Researcher: The starting design is a 69-residue minibinder against an Hpt domain-containing protein from Pseudarthrobacter.

Binder: DEEEEEEEEEADEIIKILYKLMRAMRNVKKAKKKWKKKNGGDDDPEVKLFKAIDSFLTKALFYIFNDII

Target: MMPGNYEKGPVLVNPAVLERLREELDDDYTIWPVFVRNFISLLPTRLEKLRLTLTTGDLRGTLDAARSIRISGQMLGAERLADLALNLERSLREDPAQADPARILPQLATHFLNPMRACALQTEFRLHQHLQHGRDAQLGISGKRIEGGA

Co-folded model of the target and the binder:
Amino acid sequence: MMPGNYEKGPVLVNPAVLERLREELDDDYTIWPVFVRNFISLLPTRLEKLRLTLTTGDLRGTLDAARSIRISGQMLGAERLADLALNLERSLREDPAQADPARILPQLATHFLNPMRACALQTEFRLHQHLQHGRDAQLGISGKRIEGGA
Amino acid sequence: DEEEEEEEEEADEIIKILYKLMRAMRNVKKAKKKWKKKNGGDDDPEVKLFKAIDSFLTKALFYIFNDII
Repeated sequence: MMPGNYEKGPVLVNPAVLERLREELDDDYTIWPVFVRNFISLLPTRLEKLRLTLTTGDLRGTLDAARSIRISGQMLGAERLADLALNLERSLREDPAQADPARILPQLATHFLNPMRACALQTEFRLHQHLQHGRDAQLGISGKRIEGGA
Repeated sequence: DEEEEEEEEEADEIIKILYKLMRAMRNVKKAKKKWKKKNGGDDDPEVKLFKAIDSFLTKALFYIFNDII
């Protein structure tokens, strides 16, 4: 088997994407932490919608829930979670799921839900670490902090 | 499937538009800071305008991210 990184799946959280998000949101760290915490707080709701729609065969609802997880994950650099959501979206668009969602979607649930929940927990922990490191960096330059927001 | 590819492209475009929105928010904040420094106060009409634009854009961003996506 090849050495690690080349065959490894997407990174859990891409720090370059997360840093770009921080830079674009604000330089004074007033909005960025709220945006990240809102992502974390919404994950359980998005995963629960995904569970409910998968288990009831609701194809459109499952696509919406998976898209929400994928796009929000891509914005935060949560690339592993976003990739799982993307793979689920692709499976939902294949002929078996389109033809018989009541049968196929519960089967997809058994394949995708536990890995996505586990990945979401890992992502949350990693993002909290980034929030802590960002707060530490902000405190290190807090003597230079001039504005308390917009 | 072409429809699948179109939906993936639309998601990428949404992310690009959201980054443009965030950049606009940052530019409005910079303009407000510059104008406030030049004109010395929060009561200046242009500063109030920049505050309103910033507030609107911030609310729009959170609404899209939290409720629409």

How does it sit?

Modeller: Two helices lie against the target. The first runs from target R90 and R93, past M75, to E24; the second covers a hydrophobic patch around target F35. All structures and outcomes here are computed predictions, with nothing measured in a laboratory.

Researcher: What happens with E4L and I15V in the binder's first helix?

Modeller: E4 rests on target R90 and R93, and I15 on target Q74 and M75. The pair is predicted to be tolerated, without gain, so the start remains the parent, the best design so far. L4 meets target L63 and V15 grazes target I71. New salt bridges elsewhere may offset lost contacts.

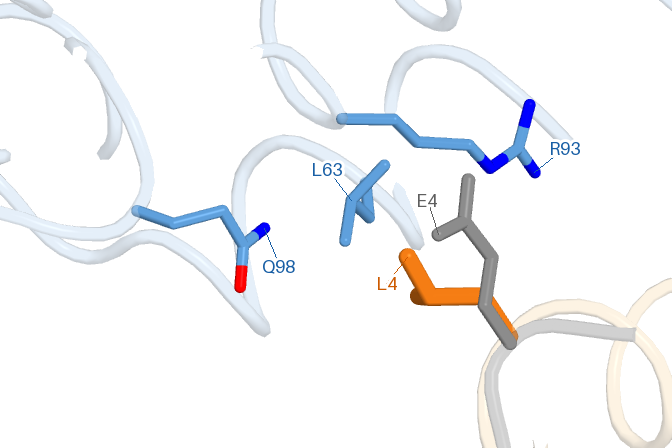
E4L near target L63, R93 and Q98, with the old binder overlaid on the new pose (old side chain gray, new orange, target blue). Here and below, any dashes link polar atoms that lie close in one sampled model; only those that persist from model to model count as bonds in the text.

Researcher: And K29V, further along that helix?

Modeller: K29 only brushes target I31. This swap is predicted to be advantageous and joins the parent. Valine has no lasting target contact, so the benefit may be indirect: binder I15 gains target I71, while binder F62 and N66 make new contacts with target N38.

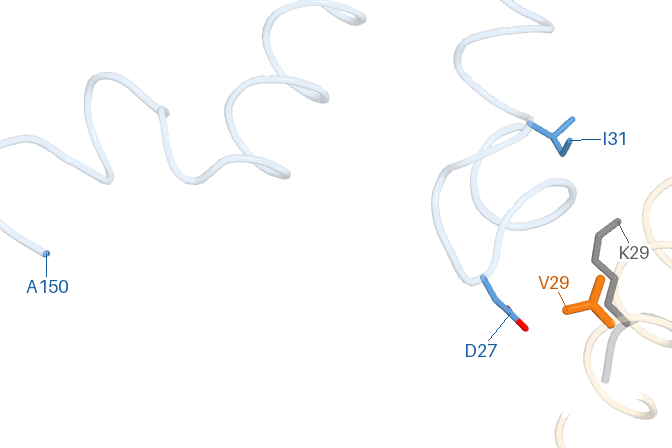
K29V with target D27, I31 and A150.

Researcher: What about L18H with I68L, one in each helix?

Modeller: L18 lies against target M75; I68 has no steady partner. Together they are predicted to be severely damaging. No reliable pose emerges. Polar histidine may suit methionine poorly, though neither swap is isolated.

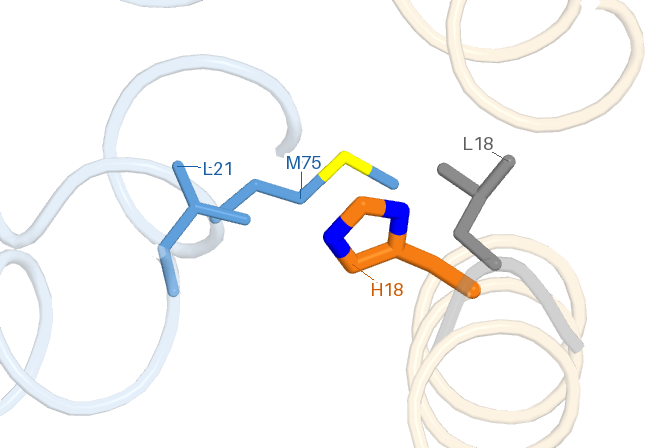
L18H beside target L21 and M75.

Researcher: L61F, in the second helix?

Modeller: L61 sits on target F35. Phenylalanine is predicted to be highly damaging, leaving the binder's placement uncertain. The ring may be too bulky for this space.

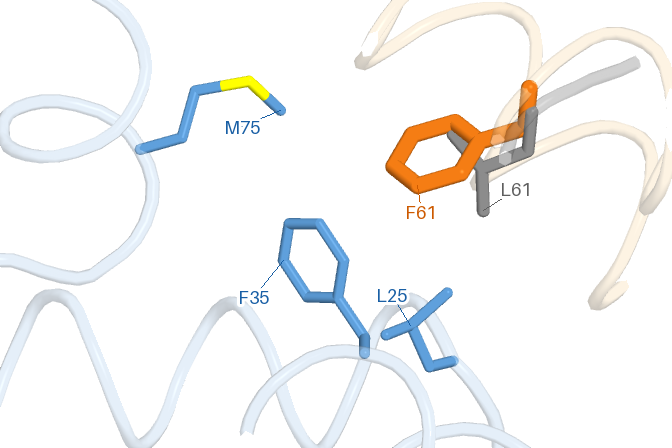
L61F among target L25, F35 and M75.

Researcher: How do E7K and F65V fare?

Modeller: E7 forms a salt bridge with target R93, near target E89. F65, in the second helix, nestles among target F35, F39, S72, M75 and L76. The combination is predicted to be severely damaging, with no dependable pose. Charge reversal and an underfilled pocket could both contribute.

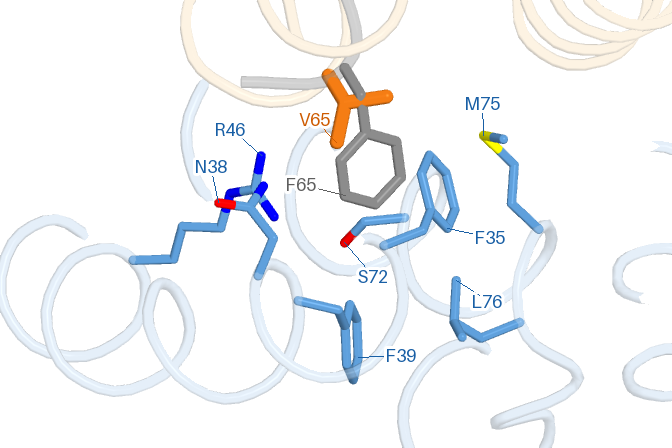
F65V amid target F35, F39, S72, M75 and L76.

Researcher: What if the swap is E7D alone?

Modeller: E7 leans against target R93 as well as pairing with its charge. Shortening it is predicted to be damaging. Aspartate keeps the salt bridge but loses the packing, suggesting that length matters too.

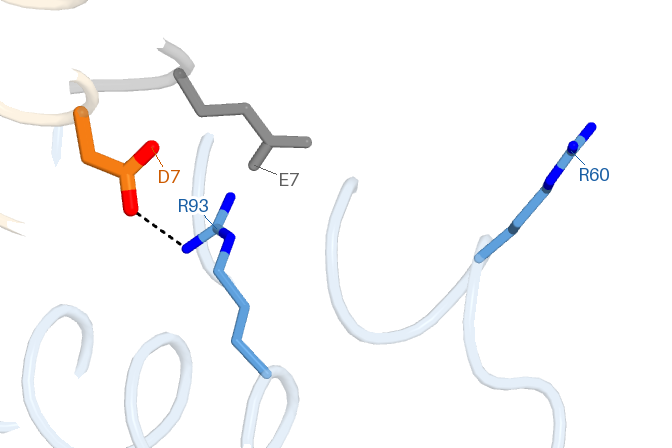
E7D with target R60 and R93.

Researcher: And R23N, in the first helix?

Modeller: R23 makes a salt bridge with target E24. Asparagine is predicted to be strongly damaging. It holds no target contact, and the binder loses some packing elsewhere, but this does not fully explain so large a drop.

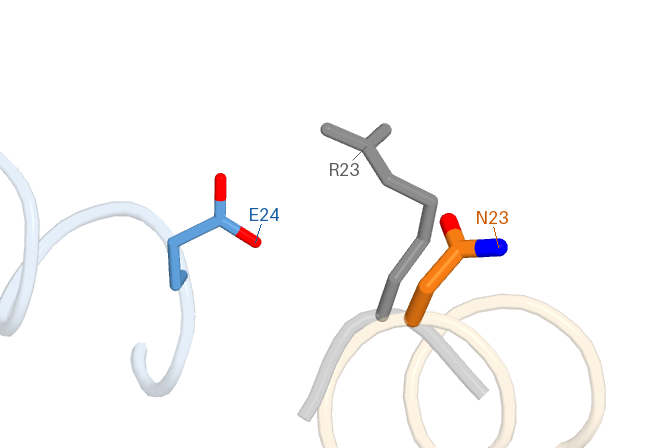
R23N beside target E24.

Researcher: What of M22Y with K30M, on the same helix?

Modeller: M22 fits among target L21, E24, L25 and F35, while K30 skims target D27. These swaps are predicted to be severely damaging. The pose becomes uncertain, perhaps because rigid tyrosine cannot fit where flexible methionine does, though K30M may contribute.

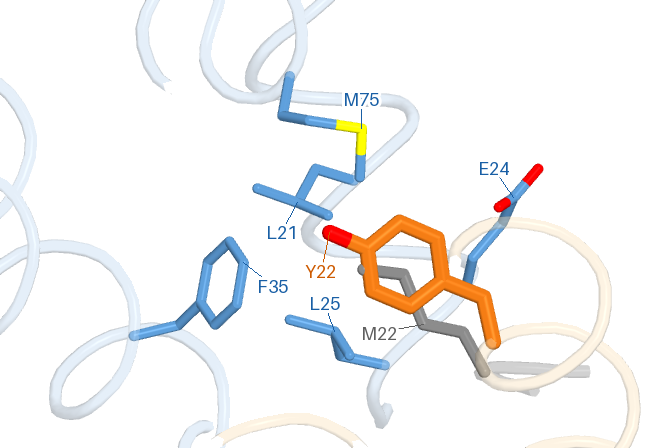
M22Y among target L21, E24, L25, F35 and M75.

Researcher: How does L61V do?

Modeller: Replacing the leucine on target F35 with valine is predicted to be damaging. Valine still reaches that ring, but binder F62 and N66 lose contacts with target N38. Given the phenylalanine result, leucine's size and shape seem to matter.

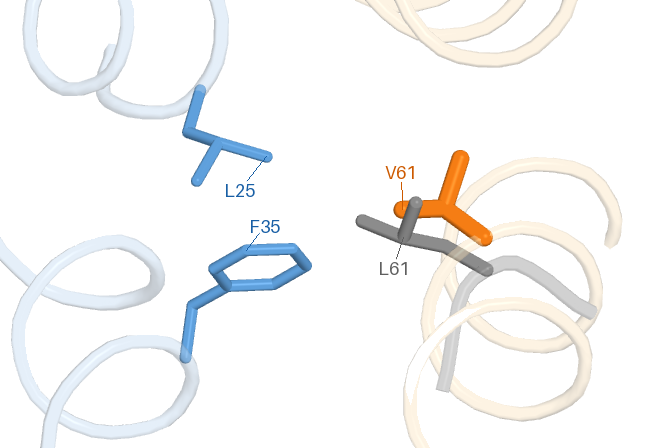
L61V near target L25 and F35.

Researcher: And F62M with F65M?

Modeller: F62 covers target I31, V34, F35 and N38, and F65 fills the neighbouring pocket. The double swap is predicted to be highly damaging. M62 loses target I31 and N38; M65 loses target F39 and L76. Broad rings probably fill this surface better than slender chains.

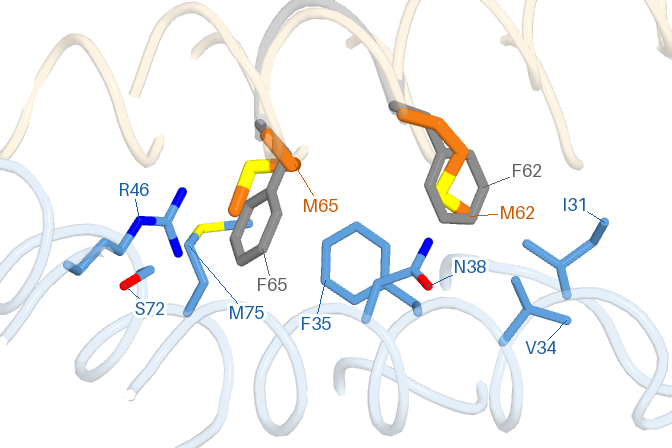
F62M and F65M with target I31, V34, F35, N38, S72 and M75.

Researcher: What does E4N do?

Modeller: E4 touches target R90 and R93, forming a salt bridge with the former. The change is predicted to be damaging. Asparagine scarcely reaches target R90, and being shorter and neutral, probably suits this positive patch less well.

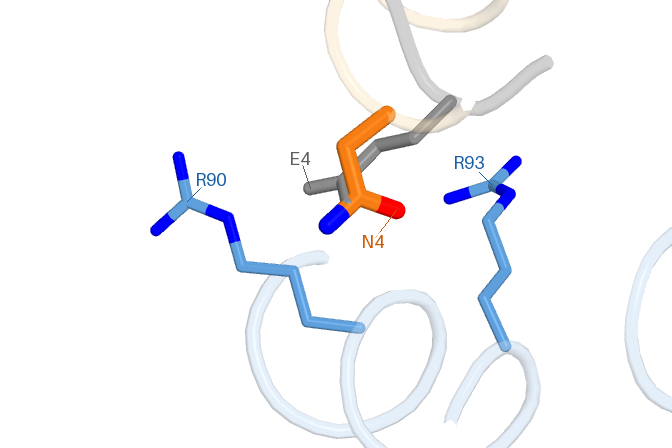
E4N near target R90 and R93.

Researcher: And M22K?

Modeller: M22 is tucked against target L21, L25 and F35, beside target E24. Lysine is predicted to be severely damaging, with no trustworthy pose. Burying a charge likely costs more than the nearby glutamate repays.

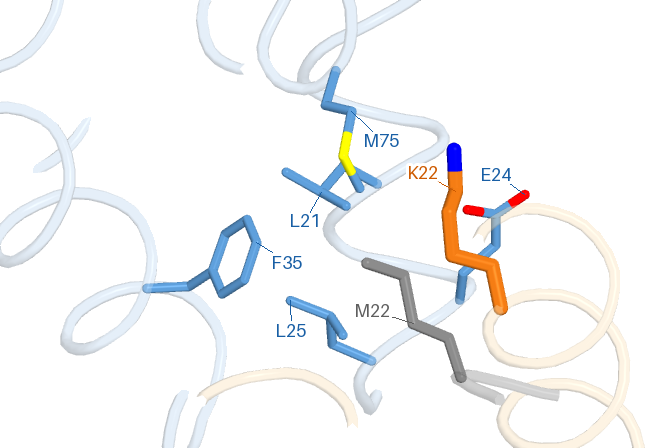
M22K with target L21, E24, L25, F35 and M75.

Researcher: What about Y19F, a helical turn earlier?

Modeller: Y19 rests on target R20 and E24. Phenylalanine is predicted to be tolerated, leaving the parent unchanged. Both contacts persist, so the hydroxyl appears dispensable.

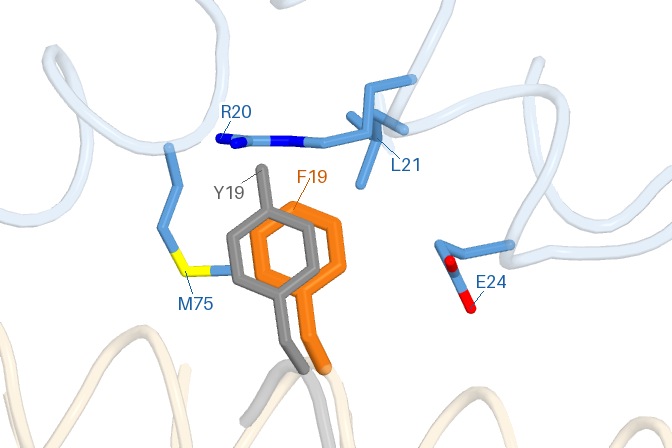
Y19F beside target R20, L21, E24 and M75.

Researcher: E7M with I14L, both in the first helix?

Modeller: E7 pairs with target R93, and I14 just grazes target I71. This combination is predicted to be damaging. L14 settles onto target I71 as binder I15 loses it, and M7 touches target R93 without a salt bridge. Either loss could matter.

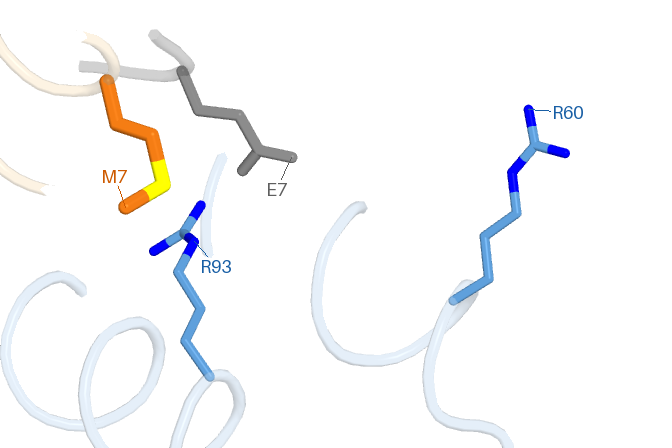
E7M near target R60 and R93.

Researcher: How about Y19M and R23K?

Modeller: Both old residues contact target E24, and Y19 also meets target R20. Replacing them is predicted to be strongly damaging, and the binder cannot be placed reliably. Lysine keeps the charge, so losing the ring or arginine's shape may be responsible.

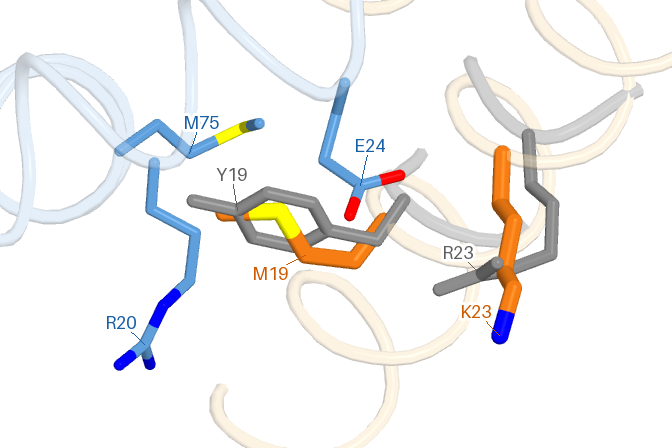
Y19M and R23K with target R20, E24 and M75.

Researcher: And M22N?

Modeller: M22 occupies the hollow by target L21, L25 and F35. Asparagine there is predicted to be severely damaging, again without a settled pose. All three replacements suggest a need for a flexible, nonpolar side chain.

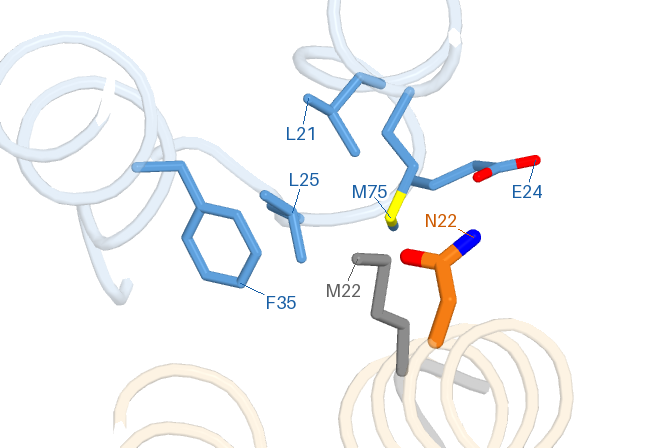
M22N amid target L21, E24, L25, F35 and M75.

Researcher: What comes of Y19W with K33R?

Modeller: Y19 lies on target R20 and E24; K33, late in the first helix, has no regular partner. The pair is predicted to be advantageous, and both enter the parent. W19 keeps those contacts and adds target L21 and M75, while R33 forms a salt bridge with target D28. Wider packing and charge pairing may both help.

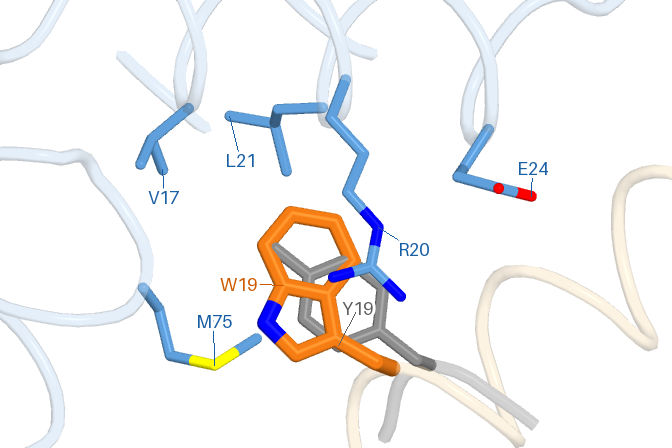
Y19W among target V17, R20, L21, E24 and M75.

Researcher: And R23S with T58L?

Modeller: R23 pairs with target E24, and T58, in the second helix, brushes target I31. Together the swaps are predicted to be damaging. L58 now lies against target I31, but S23 hardly reaches target E24, and contacts with target N38 are lost, perhaps outweighing that gain.

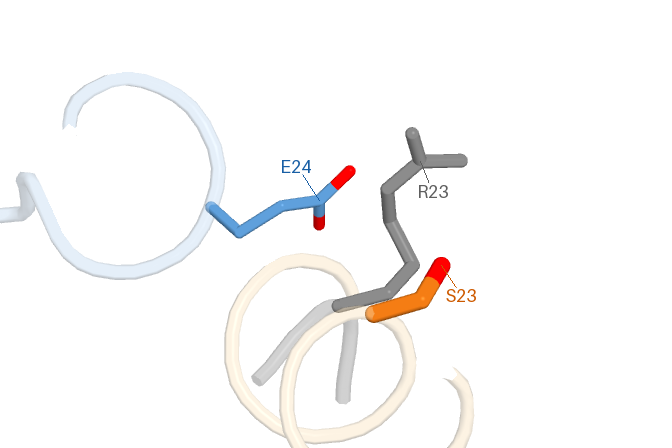
R23S beside target E24.

Researcher: What about R23S with D54W?

Modeller: R23 has that same salt bridge, while D54, in the second helix, sits near the like charge of target D27. This pairing is predicted to be advantageous and is kept. S23 only grazes target E24, but W54 spreads over target D27, Y29 and I31. Trading repulsion for packing plausibly helps, although neither swap appears alone.

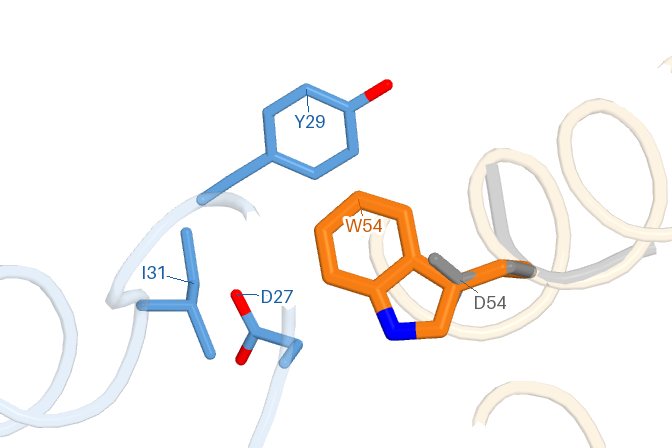
D54W with target D27, Y29 and I31.

Researcher: Which design is best overall?

Modeller: That one, carrying Y19W, R23S, K29V, K33R and D54W. Together they are predicted to be highly advantageous over the start, with a confidently modelled interface.

Its sequence: DEEEEEEEEEADEIIKILWKLMSAMRNVVKAKRKWKKKNGGDDDPEVKLFKAIWSFLTKALFYIFNDII

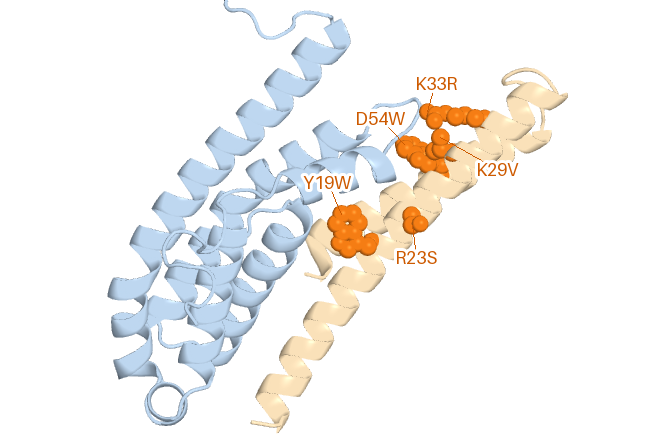
The final complex, target pale blue and binder pale orange, with changed side chains as orange spheres.

Researcher: So what does this target want from a binder?

Modeller: The predictions favor a closely fitted hydrophobic core: binder L18, M22, L61, F62 and F65 against the surface around target L21, L25, F35 and M75. They favor an aromatic ring at binder position 19, and glutamates at 4 and 7 facing target R90 and R93. By the target's acidic loop, D26 to D28, they favor binder R33 and W54, though each arrives with another swap, and valine over lysine at binder position 29. Position 23 depends on context: asparagine fares badly, yet serine appears in the best design.

On the binder, they argue against polar, charged or bulky residues at 22, resizing L61, giving up the rings at 62 and 65, and shortening or neutralizing those glutamates.